Shaping a nanobody against a willow repeat protein

The target was the pentacotripeptide-repeat region of a PRORP domain-containing protein from the willow Salix viminalis. The site lay across neighboring helices and their loops, where hydrophobic side chains sat among polar and positively charged ones. The binder was a nanobody of 120 residues, numbered sequentially along its chain, as was the target.

Target sequence: MKTRGCKPDVFSYNILINGYCKAKRIDEAKQLLNEMIHQGLTPNNVSYNTLIHGLCQLGYLREAHNLFKNMHTNGNLPNTYTYSILLDGLCKQGYLGKAFGLFRTMQSTYSKPNLVMYNILIDALCKSGNLRDARKLFSELFVKGLRPNAQIYTTIINGFVKKDC

Starting nanobody: QVQLQESGGGLVQPGGSLRLSCAASGSISKDNIMGWYRQTPGNQRELVATITYKGVANYADSLKGRFTISRENAENTVYLQMNSLKPEDTAIYYCKYLVFDEEVWLADYWGQGTQVTVSS

Predicted complex (target, then binder):
Amino acid sequence: MKTRGCKPDVFSYNILINGYCKAKRIDEAKQLLNEMIHQGLTPNNVSYNTLIHGLCQLGYLREAHNLFKNMHTNGNLPNTYTYSILLDGLCKQGYLGKAFGLFRTMQSTYSKPNLVMYNILIDALCKSGNLRDARKLFSELFVKGLRPNAQIYTTIINGFVKKDC
Amino acid sequence: QVQLQESGGGLVQPGGSLRLSCAASGSISKDNIMGWYRQTPGNQRELVATITYKGVANYADSLKGRFTISRENAENTVYLQMNSLKPEDTAIYYCKYLVFDEEVWLADYWGQGTQVTVSS
Repeated sequence: MKTRGCKPDVFSYNILINGYCKAKRIDEAKQLLNEMIHQGLTPNNVSYNTLIHGLCQLGYLREAHNLFKNMHTNGNLPNTYTYSILLDGLCKQGYLGKAFGLFRTMQSTYSKPNLVMYNILIDALCKSGNLRDARKLFSELFVKGLRPNAQIYTTIINGFVKKDC
Repeated sequence: QVQLQESGGGLVQPGGSLRLSCAASGSISKDNIMGWYRQTPGNQRELVATITYKGVANYADSLKGRFTISRENAENTVYLQMNSLKPEDTAIYYCKYLVFDEEVWLADYWGQGTQVTVSS
């Protein structure tokens, strides 16, 4: 990275950020994002999403939220993958209220259905024992013109088998 | 709590121009994102443009070059300059205020909309 005759581009930084995240070396991954900016490069959606995903996997949700905010305020529009990793991180840590708030705001902005996001939320509701709310969200798919895939059916079946409701 | 007041809509002939404005009032943050969306009958709202507090603009691909978003942070106001208007630009234009929130992570506020009609 520090070789004077060959300067890394955004793509090279993104590969290194991902590598450090997979090695659970999140502080080094964060430093690489900052180094990229200091070198005059502009992080892209892959840069932010890779680091946000690593932070979520390790449970650093406040830092993930700060990067999500920075992504927005720097003009890098979050995509459906960004929302999916944030929703999953929030749900895994038990923050269902935050996850739903984020989901509803995303829906008002894009209005695009996403089965992955529905599965994340339905799974979290089932695991928390909120089976009535899981049914309501499952039913919402049909109102939105979506068809559940095999993953969503598996999630519902597993949730209702484990929790009598 | 944020209230949005849109103005500047109306009737215009093809090729004409309009300037929409949206003033935000209430609890204004310095990390907000403001933008414009439009809706034609029978369709979902679609993005027109957004602008960050720092002035970074994003546009829908189909509208590049004809529309310009800008903002005045001292007045908490966002503007949409619409040039070379076509009948297909006829829609209700909505202002949106997007802010980061500790409780729900992301919150939005919408204006009531202002009608833009481009006659043939």

At the outset, the nanobody's CDR3 loop made most of the contacts, mainly with the target's helices, while CDR1 and CDR2 reached the stretch from the target's Lys69 to Leu77. Every structure and every effect on binding came from computer prediction, and none was measured. Each step changed the nanobody and was compared with the parent, the best design up to that point.

1. The predicted outcome of Glu102Trp, relative to the parent, was a gain. In CDR3, the glutamate had only grazed the target's Lys98. The tryptophan lay against the target's Leu61, Arg62, His65 and Lys98, with a backbone hydrogen bond to Lys98. The binder's Trp105 meanwhile traded the target's Leu61 for Phe68. A broad ring can cover both a leucine and the hydrocarbon stems of arginine and lysine, which probably explained the gain. This variant became the parent.

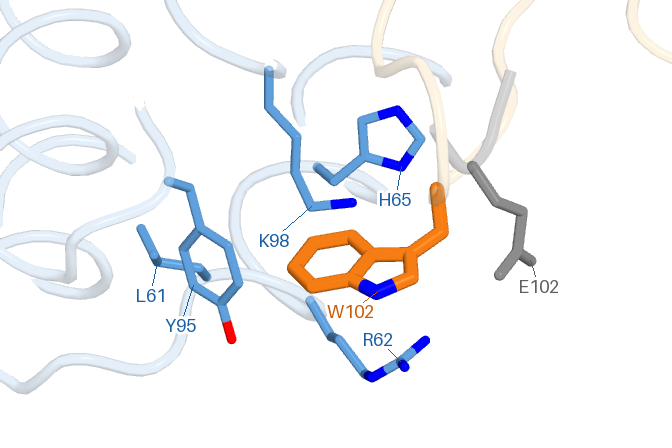
Glu102Trp beside the target's Leu61, Arg62, His65, Tyr95 and Lys98, with the old side chain in gray, the new in orange and target residues in blue. Only one of the repeated predictions is pictured each time, with dashes for its possible hydrogen bonds; the text follows the consensus of the predictions, so the two can differ.

2. Leu106Glu was computed to be unfavorable for binding. This CDR3 leucine had rested on the target's Phe68, Leu102 and Thr105, with a backbone hydrogen bond to Thr105. Glutamate kept all of that and added hydrogen bonds to the target's His72 and Tyr83. Those bonds apparently could not repay the cost of moving a charge out of water into largely hydrophobic surroundings. Leucine stayed.

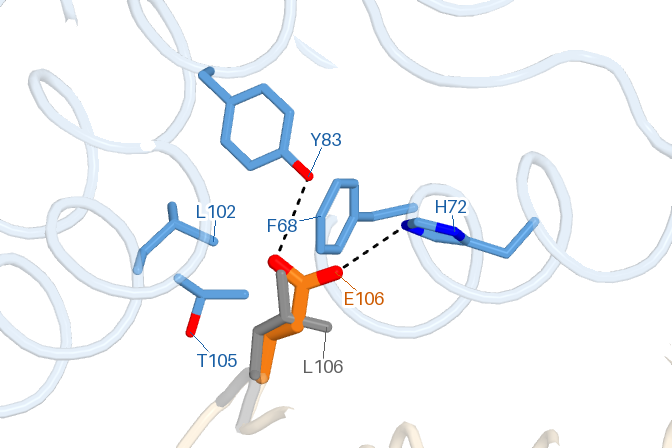
Leu106Glu with the target's Phe68, His72, Tyr83, Leu102 and Thr105.

3. According to the model, Thr52Ser + Asp101Glu + Trp105Phe + Leu106Val increased binding. In CDR3, Phe105 kept the tryptophan's contacts with the target's His65, Phe68, Leu86, Leu90, Lys98 and Leu102. Val106 kept the leucine's packing but lost its backbone hydrogen bond, and Glu101, like the aspartate, only brushed the target's His65. In CDR2, Ser52 eased away from the target's Thr73. Elsewhere, the binder's Asn58 gained contact with the target's Gly75, and its Leu98 with His72. Smaller side chains may have let the loops settle closer, but no single change could be credited. All four were carried forward.

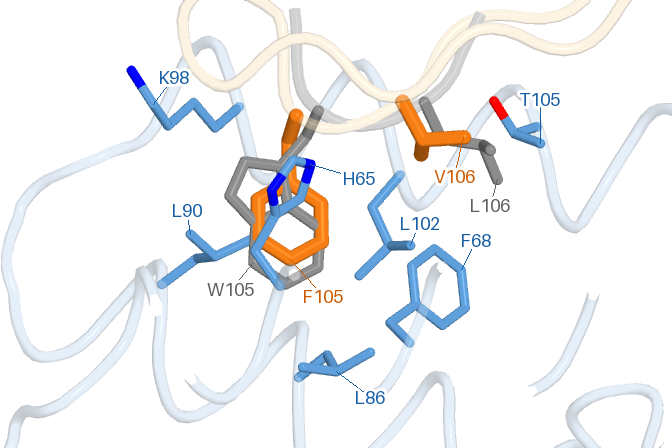
Trp105Phe and Leu106Val with the target's His65, Phe68, Leu86, Leu90, Lys98, Leu102 and Thr105.

4. With Phe105Leu, the binder's predicted grip loosened sharply. The phenylalanine had occupied the hollow lined by the target's Phe68, Leu86, Leu90 and Leu102, and with leucine the model could no longer place the nanobody reliably. Since both tryptophan and phenylalanine had been accommodated, this pocket seemed to need a large, flat ring as well as hydrophobicity. The change was dropped.

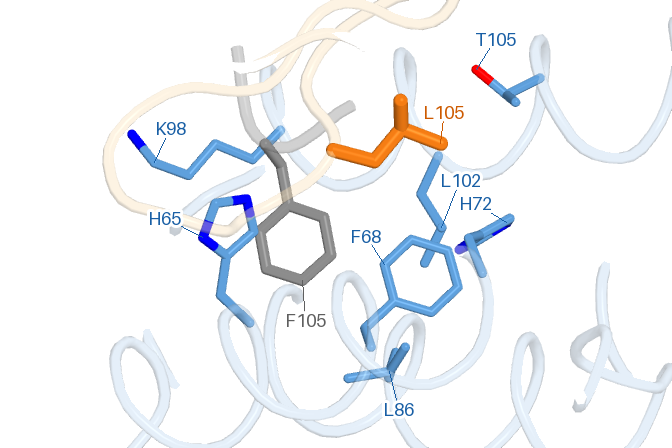
Phe105Leu laid onto the parent's pose, with the target's His65, Phe68, His72, Leu86, Lys98, Leu102 and Thr105.

5. The Leu98Ile variant was predicted to bind about as well as the parent. The CDR3 leucine had leaned on the target's His72, whereas isoleucine made only glancing contact with His72 and Thr105. The exact fit here appeared to matter little, at least between these isomers. The parent was retained.

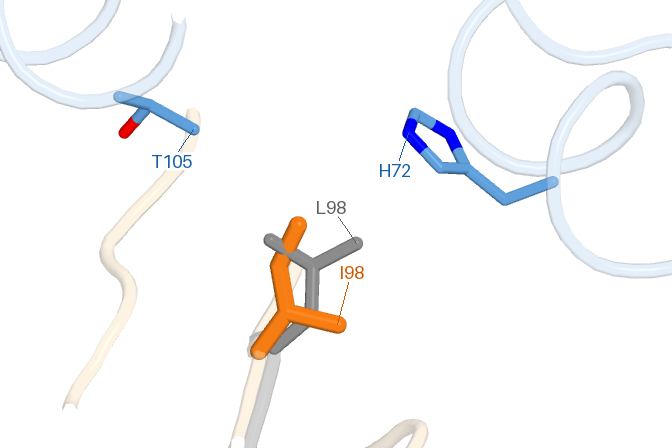
Leu98Ile near the target's His72 and Thr105.

6. For Phe105Pro, the modelled outcome was a large loss, with no credible bound arrangement. Besides filling its pocket, the phenylalanine had made a backbone hydrogen bond to the target's His65. Proline lacks an amide hydrogen and constrains a loop, which may have added to the damage. Given the leucine result, though, losing the aromatic ring was probably enough. Phenylalanine stayed.

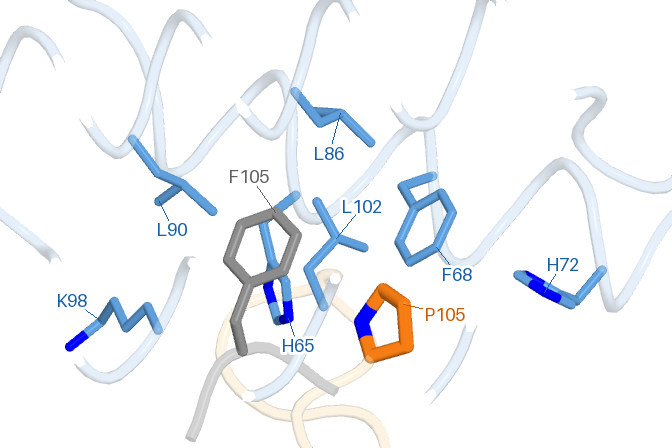
Phe105Pro laid onto the parent's pose, with the target's His65, Phe68, His72, Leu86, Leu90, Lys98 and Leu102.

7. Asp31Lys was strongly unfavorable in the prediction. This CDR1 aspartate had formed a salt bridge with the target's Lys69, and the variant had no dependable pose. The reversal presumably replaced an attraction with repulsion between lysines, although it could not separate the cost of the lost bridge from that of the added positive charge. Aspartate was kept.

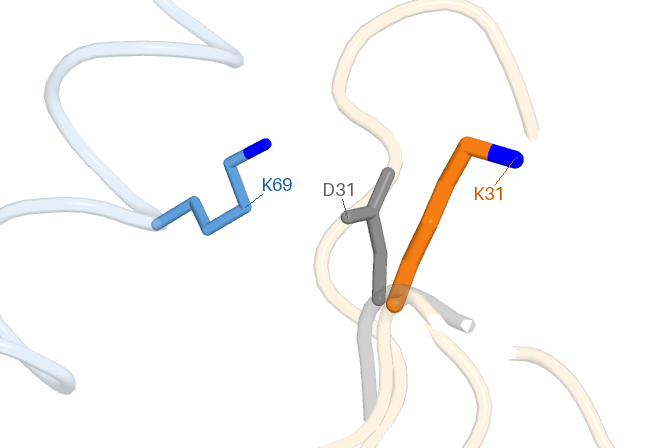
Asp31Lys laid onto the parent's pose, beside the target's Lys69.

8. In the model, Val106Ala left binding essentially unaffected. Valine had sat against the target's Phe68, Leu102 and Thr105, while alanine only skimmed those residues and Gly101. Taken with the glutamate result, this suggested that the position tolerated lost bulk more readily than added charge. With nothing gained, valine remained.

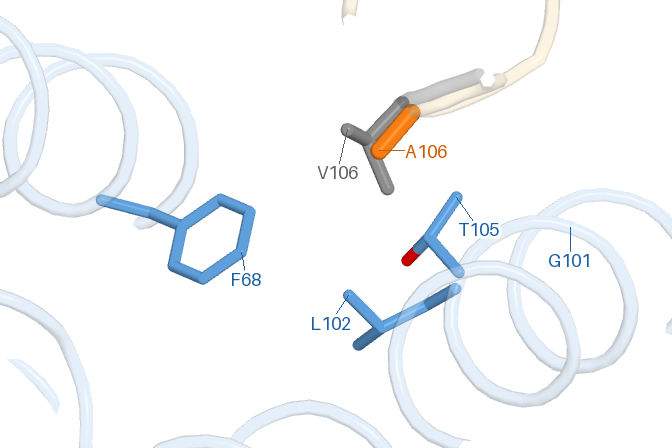
Val106Ala with the target's Phe68, Gly101, Leu102 and Thr105.

9. Ile33Met + Glu101Tyr + Glu103Gly + Asp108Val greatly weakened the predicted grip, and the placement became uncertain. In the parent, Ile33 of CDR1 had rested on the target's His72 and Thr73. In CDR3, Glu101 had grazed the target's His65, Glu103 had made a backbone hydrogen bond to Lys98, and Asp108 had touched Thr105 and bonded to Ser108. Removing three acidic residues facing a site with several basic ones may have hurt, as may glycine's flexibility, but the causes could not be separated. None was kept.

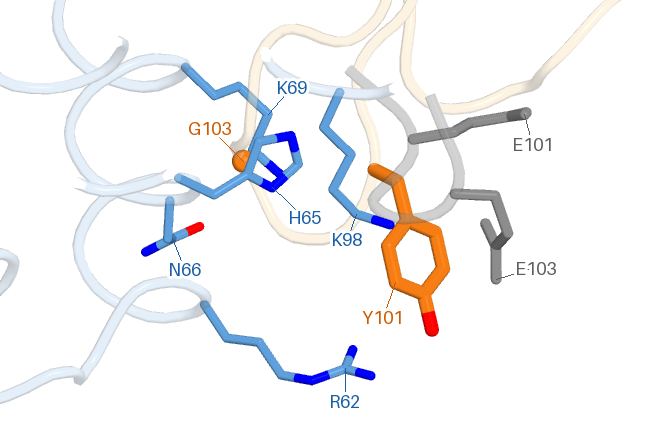
Glu101Tyr and Glu103Gly laid onto the parent's pose, with the target's Arg62, His65, Asn66, Lys69 and Lys98.

10. The Asn58Trp + Glu103Ser + Phe105Leu + Val106Thr variant was predicted to bind far worse, again without a trustworthy pose. The changes touched the binder's CDR2 contact with the target's Thr73 and Gly75, and its CDR3 contacts around Lys98 and the hydrophobic pocket. Phe105Leu had caused a similar collapse alone, so the result said little about the other three. The parent stood.

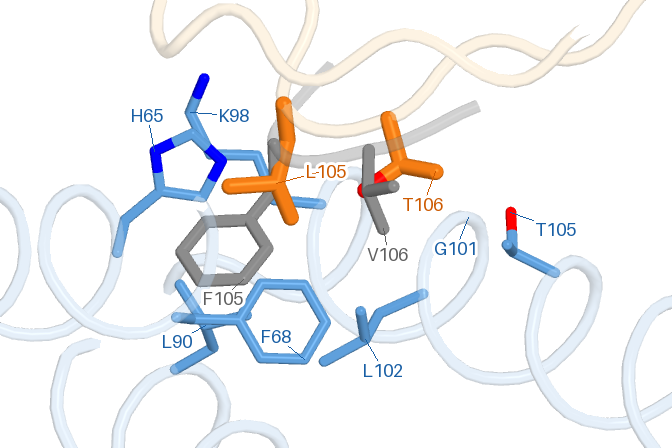
Phe105Leu and Val106Thr with the target's His65, Phe68, Leu90, Lys98, Gly101, Leu102 and Thr105.

11. The computed outcome of Asp108Ser was a wash. Serine preserved the aspartate's hydrogen bond to the target's Ser108 while giving up its contact with Thr105. A small, neutral hydrogen-bonding group therefore seemed sufficient, and the negative charge dispensable. Aspartate nevertheless remained in the parent.

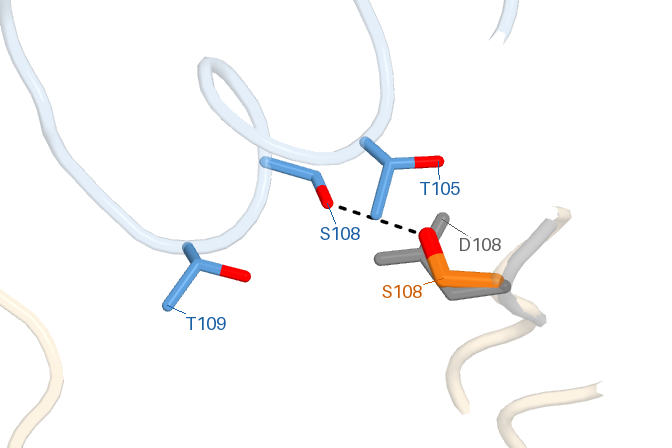
Asp108Ser with the target's Thr105, Ser108 and Thr109.

12. Asn58Val was favorable for predicted binding. The CDR2 asparagine had touched the target's Gly75 and hydrogen-bonded to the backbone of Thr73. Valine nestled against the target's Gly75 and Leu77, while the binder's Ser52 picked up a hydrogen bond to that same Thr73 backbone. The gain plausibly came from adding nonpolar contact while a neighbor took over the polar role. This became the new parent.

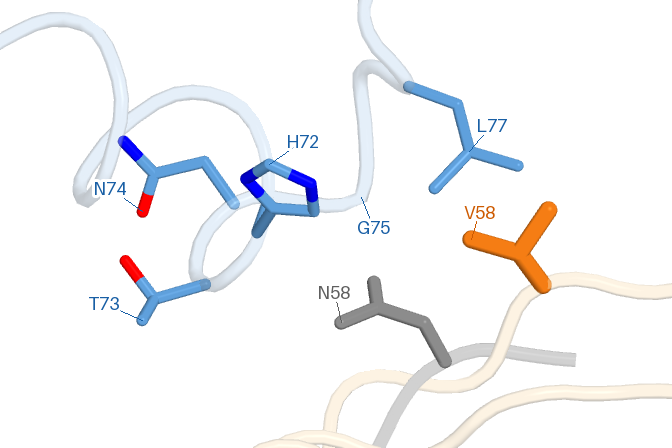
Asn58Val with the target's His72, Thr73, Asn74, Gly75 and Leu77.

13. According to the model, Ile28Leu + Ala57Pro + Trp102Glu + Ala107Glu decreased binding. Binder positions 28 and 57 had no lasting contact before or after, and 107 only brushed the target's Thr105. Glu102 kept the backbone hydrogen bond to the target's Lys98 and formed a salt bridge with Arg62, but the tryptophan's packing across Leu61, Arg62, His65, Tyr95 and Lys98 was gone. The binder's Ile33 and Ser52 also lost their hold on the target's Thr73. Step 1 made the missing tryptophan a likely contributor, though the other changes may have shared the cost. All were discarded.

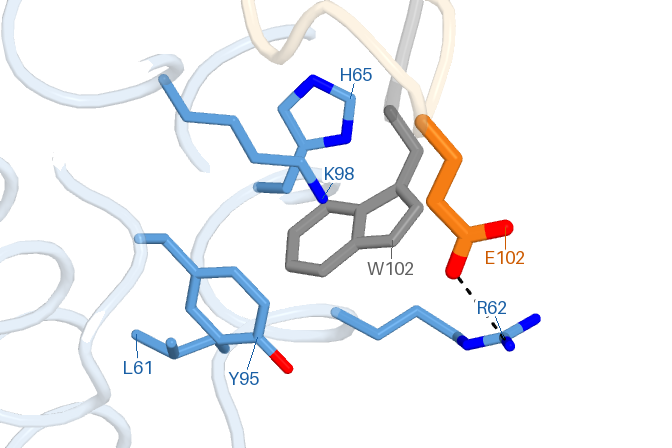
Trp102Glu with the target's Leu61, Arg62, His65, Tyr95 and Lys98.

14. Lys54Gln kept the predicted grip about as it was. The CDR2 lysine had made no consistent contact, and glutamine only just reached the target's Thr73. The position probably lay too near the rim for this exchange to matter, and lysine stayed.

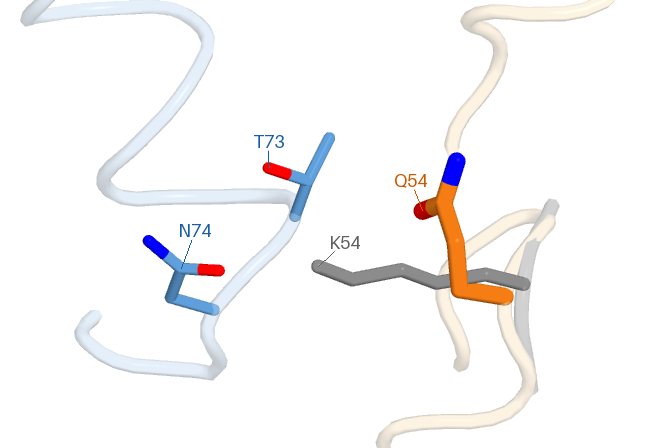
Lys54Gln near the target's Thr73 and Asn74.

15. The Val56Tyr + Leu98Ala + Phe100Gly + Asp108Lys variant was expected to bind much worse, and the model found no convincing placement. Val56 in CDR2 had skimmed the target's Thr73, Asn74 and Gly75. In CDR3, Leu98 had touched the target's His72, Phe100 had covered Phe68, Lys69 and His72, and Asp108 had bonded to Ser108. Stripping the side chains around His72 was a plausible cause, but the added bulk and reversed charge could not be excluded. The parent was kept.

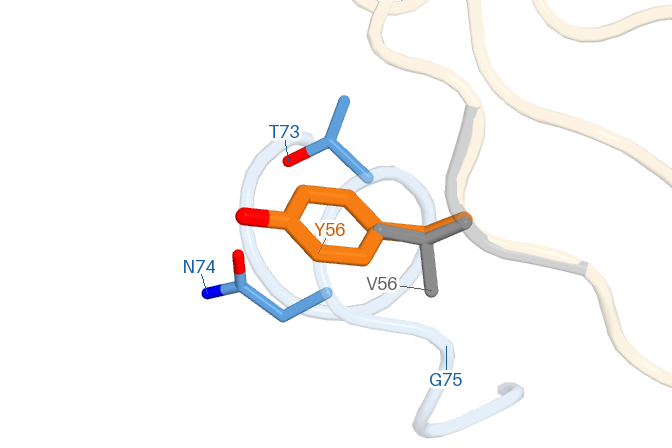
Val56Tyr laid onto the parent's pose, with the target's Thr73, Asn74 and Gly75.

The best design overall was the one from step 12, carrying Thr52Ser + Asn58Val + Asp101Glu + Glu102Trp + Trp105Phe + Leu106Val. It was predicted to bind far better than the starting nanobody, with a confidently modelled interface.

Final nanobody: QVQLQESGGGLVQPGGSLRLSCAASGSISKDNIMGWYRQTPGNQRELVATISYKGVAVYADSLKGRFTISRENAENTVYLQMNSLKPEDTAIYYCKYLVFEWEVFVADYWGQGTQVTVSS

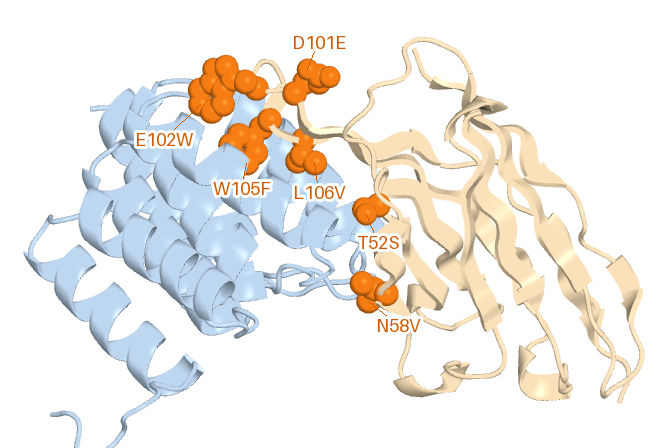
The whole final complex, with the target in pale blue, the binder in pale orange and side chains that differ from the start as orange spheres.

For this target, the predictions favored an interface built around CDR3 aromatics: a ring at binder position 105 in the pocket of the target's Phe68, Leu86, Leu90 and Leu102, and tryptophan at 102 across the patch from Leu61 to Lys98. The binder's Phe100 and Ile33 also packed around the target's His72, though neither was changed alone. The predictions further favored aspartate at binder position 31, facing the target's Lys69, and valine at 58 against its Gly75 and Leu77, with the binder's Ser52 bonding to the target's backbone nearby.

Binder position 106 suited a nonpolar side chain, even a small one, and 108 accepted aspartate or serine, while 54 and 98 tolerated the modest exchanges tried. The predictions argued against leucine or proline at 105, a positive charge at 31 and a glutamate at 106, even one that made new hydrogen bonds.